# Fitting a minibinder to the CH domain of plectin

A tryptophan sits on a helix near the end of human plectin's calponin-homology (CH) domain, offering a broad aromatic face and a ring NH that can donate a hydrogen bond. Around it lie hydrophobic side chains, a loop and the domain's lysine-rich first helix. This surface is the target for a 68-residue helical minibinder.

Target sequence: RVQKKTFTKWVNKHLIKAQRHISDLYEDLRDGHNLISLLEVLSGDSLPREKGRMRFHKLQNVQIALDYLRHRQVKLVNIRNDDIADGNPKLTLGLIWTIILHFQ

Starting binder: MSEERRRRLRKRVLEEYPDFIEEMKEFLRELYRSASDGGLSSEEIEELVEEQAEALVDFFVEYLEEDE

Every structure and binding outcome here comes from prediction, and none from measurement. Each variant is compared with the parent, meaning the best design up to that point.

## 1. F20->D

Basically, F20->D pushes predicted binding upward. The starting binder has no reliable placement on the target, but with aspartate at this position in helix 2, it settles against the beginning of the domain. D20 hydrogen-bonds to the backbone of target V2 and rests against V2 and Q3, while its own backbone bonds to Q3.

A small hydrogen-bond acceptor probably suits this exposed backbone better than a phenyl ring does. The variant becomes the parent.

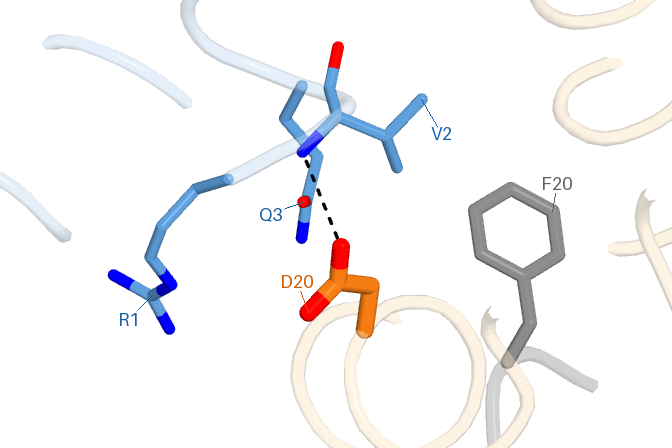
F20->D beside target R1, V2 and Q3, with the old binder laid onto the new pose, the old side chain in gray, the new one in orange and target residues in blue. The close-ups each come from a single predicted structure, whose polar contacts are dashed; some don't hold up in repeat predictions, and the text doesn't count them.

## 2. K25->V

The predicted binding verdict on K25->V is no real change. Neither lysine nor valine keeps up a contact with the target from this spot in helix 2, which may explain the indifference. Nearby, target Q3 gains a hydrogen bond from binder E23 and loses the one to the D20 backbone. The parent keeps K25.

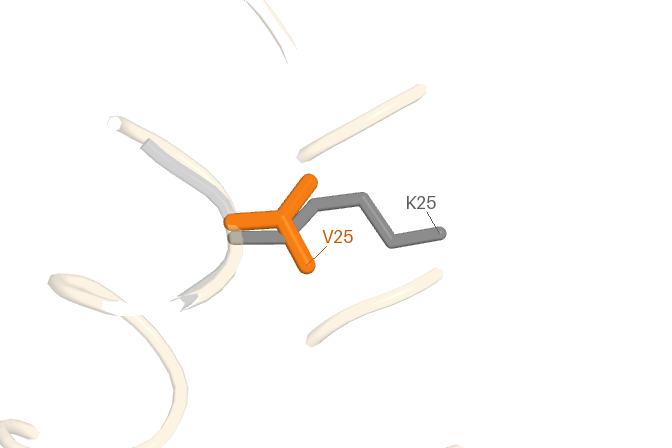
K25->V, with no target residue near enough to be drawn.

## 3. F59->I

Following F59->I, the binder is expected to hold the target less tightly. From helix 3, F59 reaches into a patch formed by target T6, F7, W10, I100 and W97, the tryptophan introduced above. Isoleucine touches only I100, and binder Y63 also loses its hydrogen bond to target K13.

Helix 2 picks up contacts with target W97 and K75, evidently too little to compensate. Isoleucine is hydrophobic, but it seems to lack the reach and flat face needed to span this patch. F59 stays.

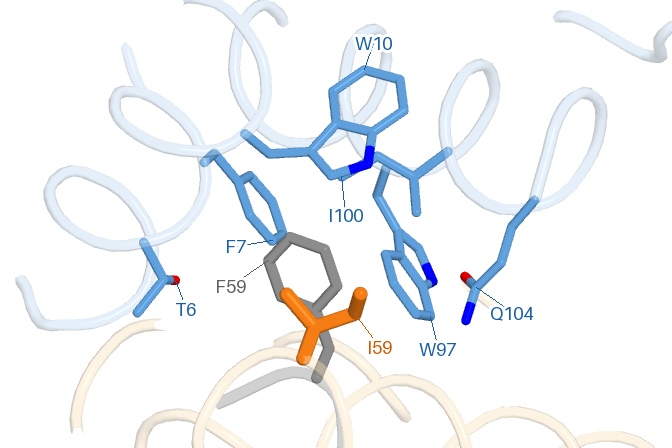
F59->I among target T6, F7, W10, W97, I100 and Q104.

## 4. Q52->V/F60->N/D67->Q

Q52->V/F60->N/D67->Q is a large loss for modelled binding. In the parent's helix 3, Q52 leans on target L101, F60 covers target V2, Q3 and T6, and D67 forms salt bridges with target K5 and K9. The variant no longer docks in any dependable way.

Removing an aromatic surface and a negative charge together could well loosen the helix's hold, but no single mutation can be blamed. None is carried forward.

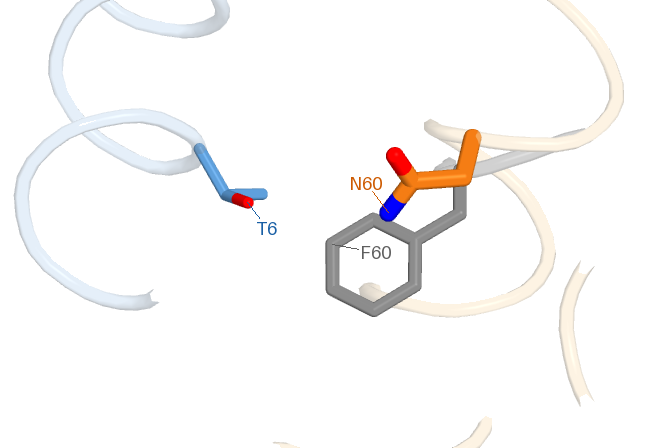
F60->N near target T6, with the old binder laid onto the new pose.

## 5. L31->Q

L31->Q pushes computed binding sharply upward. Leucine at this helix 2 position lies against V77 in the target's loop. Glutamine preserves that contact and adds a hydrogen bond to the V77 backbone.

Loops often leave backbone groups free to pair, and an amide can use them where a hydrocarbon cannot. That is the likely source of the gain, and Q31 joins D20 in the parent.

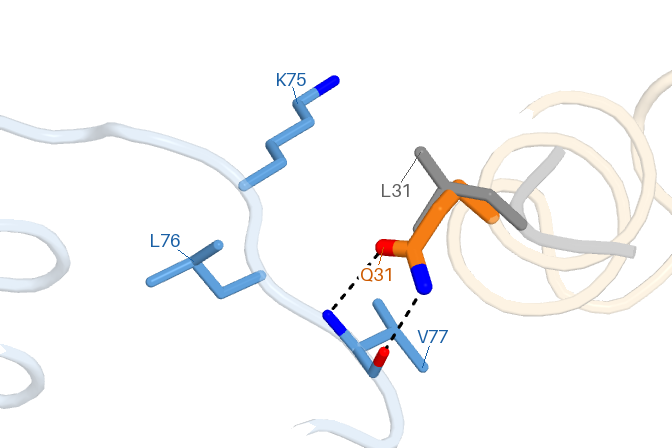
L31->Q alongside target K75, L76 and V77.

## 6. F60->M

For F60->M, the verdict is weaker predicted binding. The phenylalanine on helix 3 sits snugly against target V2, Q3 and T6, whereas methionine only grazes them. Binder M24 also shifts from target Q3 to G94, and binder L64 loses target K5.

A slim, flexible chain appears to be a poor substitute for a rigid ring here. The parent retains F60.

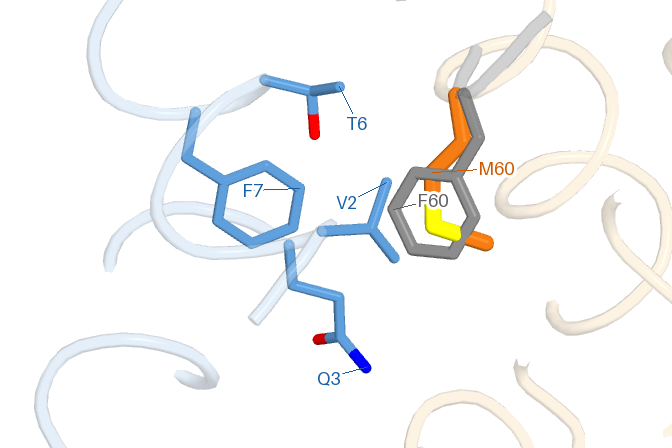
F60->M facing target V2, Q3, T6 and F7.

## 7. Q31->V

After Q31->V, the binder is predicted to bind far less tightly. Valine still meets target V77, but its side chain cannot hydrogen-bond to the backbone. Elsewhere on helix 2, M24 loses target Q3 and W97, and F27 trades target I79 for K90.

Leucine and valine both touch V77 and both fare much worse than glutamine, which points to the polar group as what matters in this parent. Q31 remains.

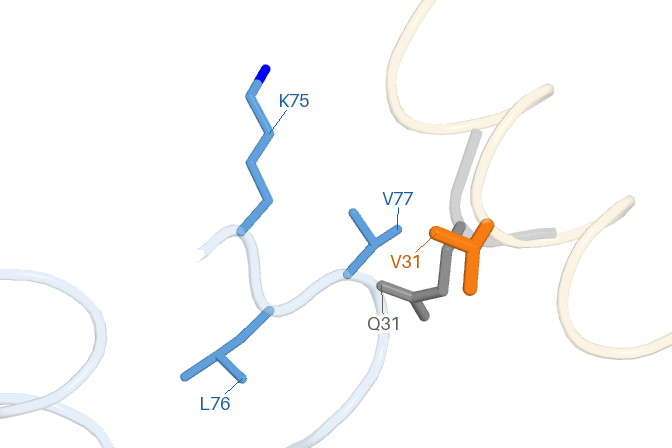
Q31->V next to target K75, L76 and V77.

## 8. Y63->M

Y63->M is roughly neutral for predicted binding. The tyrosine on helix 3 contacts target T6, K9 and W10 and hydrogen-bonds to K13. Methionine keeps the packing against T6 and W10, along with a hydrogen bond from its backbone to K9, but gives up the K13 bond.

That bond may be worth little, or new contacts may offset it, including binder E66 against target K9 and binder F59 against target Q104. The parent is unchanged.

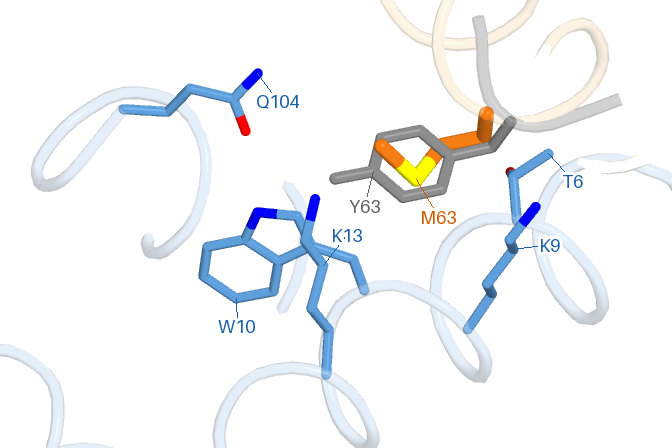
Y63->M with target T6, K9, W10, K13 and Q104.

## 9. L28->W

Basically, L28->W leaves modelled binding where it is. Leucine on helix 2 only brushes target W97, and the larger tryptophan makes fuller contact. At the same time, binder M24 loses W97, and contacts with the target's loop are reshuffled.

The extra bulk seems to exchange one set of contacts for another with no net benefit. L28 is kept.

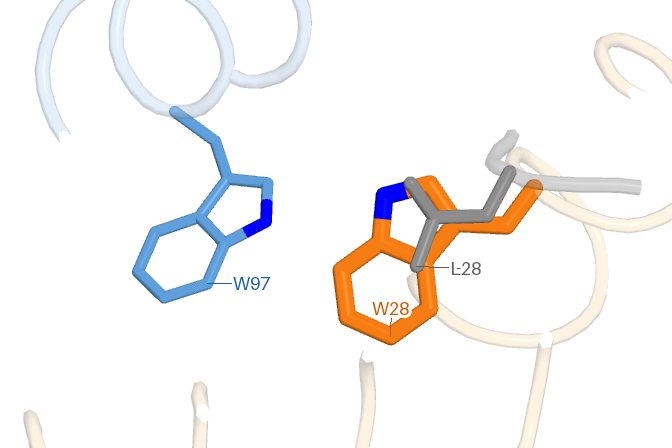
L28->W beside target W97.

## 10. L64->M

The computed verdict on L64->M is that binding worsens. Late in helix 3, leucine nestles against target V2, K5 and T6, while methionine finds no lasting contact. Binder M24 also comes away from target Q3 and W97.

The two side chains are similar in size, so leucine's branched, less mobile shape probably makes the difference. The mutation is dropped.

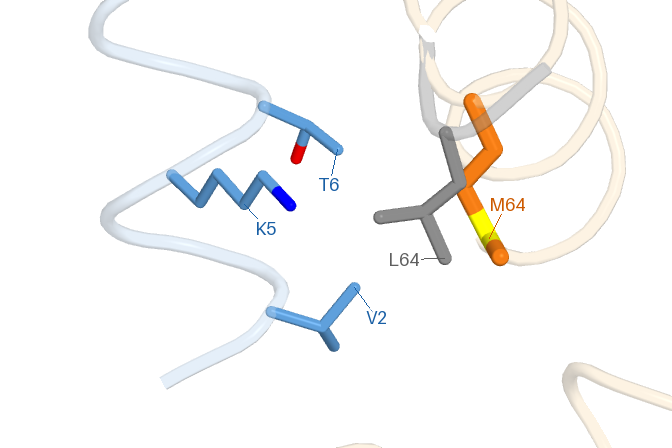
L64->M near target V2, K5 and T6.

## 11. D20->Y

Following D20->Y, expected binding is much weaker. In the parent, aspartate fits against target R1, V2 and Q3, with hydrogen bonds to the V2 backbone and to Q3. With tyrosine, the binder has no trustworthy position on the target.

This echoes the starting phenylalanine. An aromatic ring apparently cannot replace the compact carboxylate, even when it carries a hydroxyl. D20 stays.

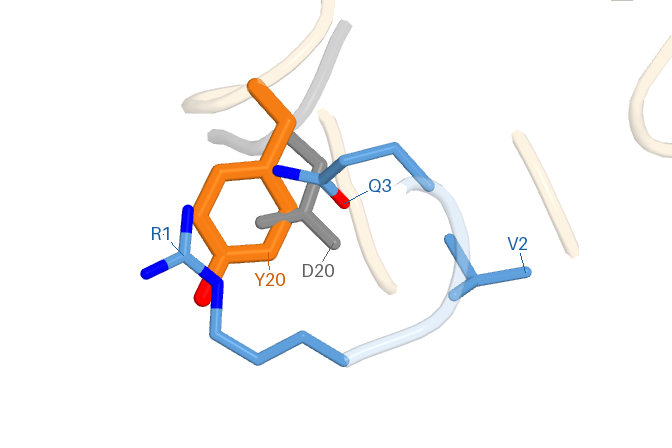
D20->Y by target R1, V2 and Q3.

## 12. Y17->V

Y17->V is a heavy loss for predicted binding. Both residues touch target V2 from a binder loop, so the direct contacts do not explain the drop.

The effect may be indirect: binder D20 stops packing against target V2, M24 loses target Q3, and Y63 loses its backbone hydrogen bond to target K9. Perhaps the large ring helps hold its neighbours in place. The parent keeps Y17.

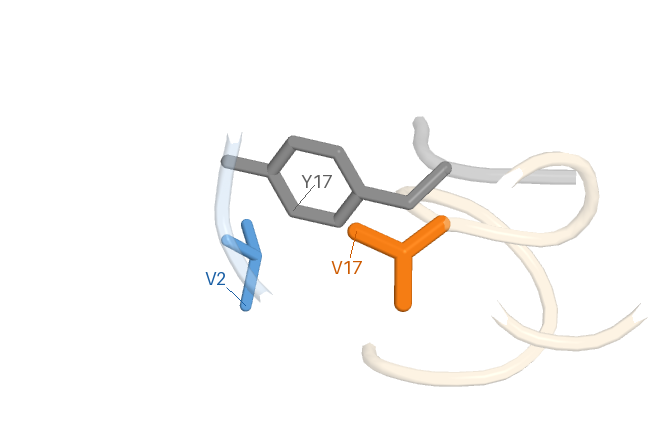
Y17->V against target V2.

## 13. Y17->L/S34->G/Y63->M

Together, Y17->L/S34->G/Y63->M push predicted binding downward. Leucine in the loop still touches target V2. On helix 2, glycine gives up serine's hydrogen bond to target N78 and most of its contact with V77. M63 again lacks the bond to target K13, and binder D20 loses its bond to the target V2 backbone.

Because Y63->M is neutral alone, suspicion falls on the smaller loop residue or on glycine, which tends to destabilize helices. This variant cannot separate them, and the whole set is discarded.

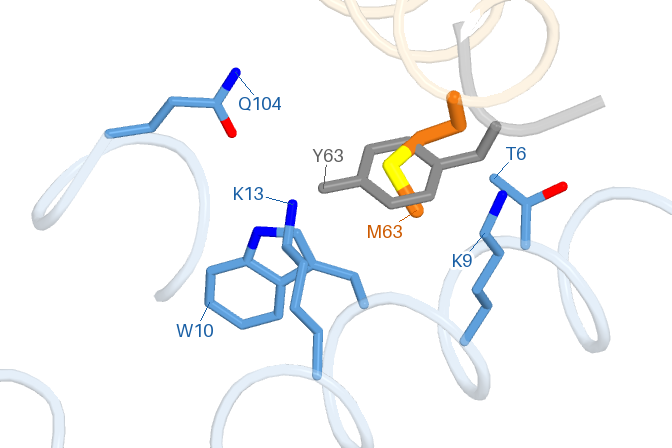
The Y63->M mutation of this variant, with target T6, K9, W10, K13 and Q104.

## 14. E23->D/F27->I/Y63->M

The verdict on E23->D/F27->I/Y63->M is greatly improved predicted binding. On helix 2, the shorter D23 maintains the salt bridge with target R1. Position 27 changes partners, from target I79 and G94 with phenylalanine to K90 and L93 with isoleucine. M63 lies against target T6 and W10, as it does on its own.

Binder A35 now reaches target V77, while Q31 loses its hydrogen bond to that residue's backbone, so the bond is not indispensable in this setting. The smaller residues at 23 and 27 may let helix 2 seat better, but neither is tested alone and the credit belongs to the combination. All three mutations are kept.

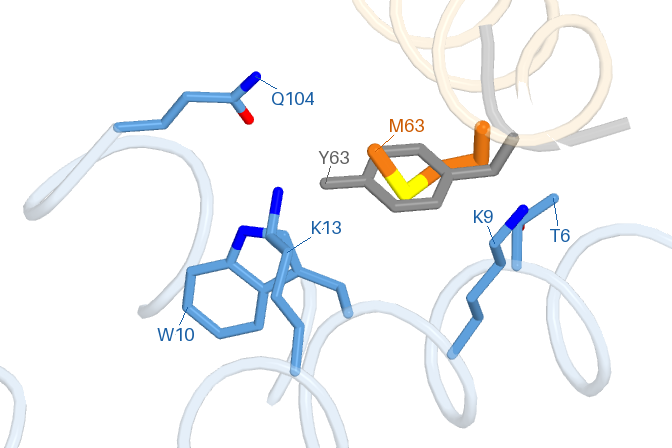
Y63->M in this variant, shown with target T6, K9, W10, K13 and Q104.

## The best design

Variant 14 is the best overall. It carries F20->D/E23->D/F27->I/L31->Q/Y63->M, has a confidently modelled interface and is predicted to bind far better than the starting design.

Final binder: MSEERRRRLRKRVLEEYPDDIEDMKEILREQYRSASDGGLSSEEIEELVEEQAEALVDFFVEMLEEDE

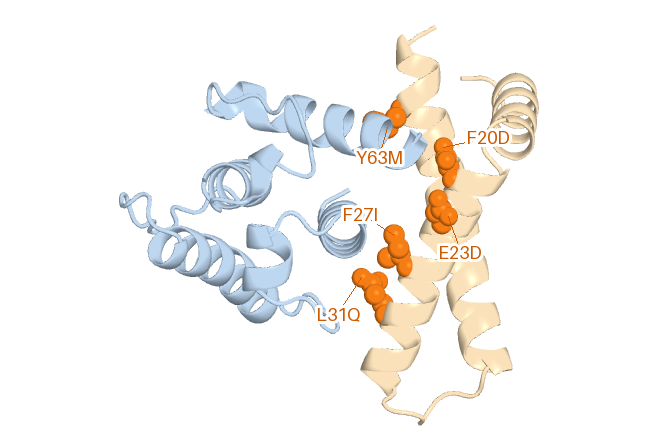
The whole final complex, with the target in pale blue, the binder in pale orange and the side chains that differ from the start as orange spheres.

## What this target wants from a binder

At the beginning of the target's first helix, the predictions favor a small acidic residue at binder position 20, able to pair with the V2 backbone and R1. Tyrosine is preferred at nearby position 17. Opposite target V77, they favor glutamine at 31 over leucine or valine, although its hydrogen bond depends on the surroundings. D23, I27 and M63 are favored as a group.

Along binder helix 3, shape counts as well as hydrophobicity. The predictions favor phenylalanine at 59 to span target F7, W10 and W97, with phenylalanine at 60 and leucine at 64 against target V2 and T6. In the final model, binder E66 and D67 also pair with the target's lysines, binder M24 and L56 meet target F7, and binder Q52 hydrogen-bonds to target W97, though none of these is tested individually.

The changes to avoid are aromatic rings at 20, aliphatic replacements at 17, 31 and 59, and methionine at 60 or 64. Positions 25, 28 and 63 look more forgiving, each accepting the substitution tried with little change in predicted binding.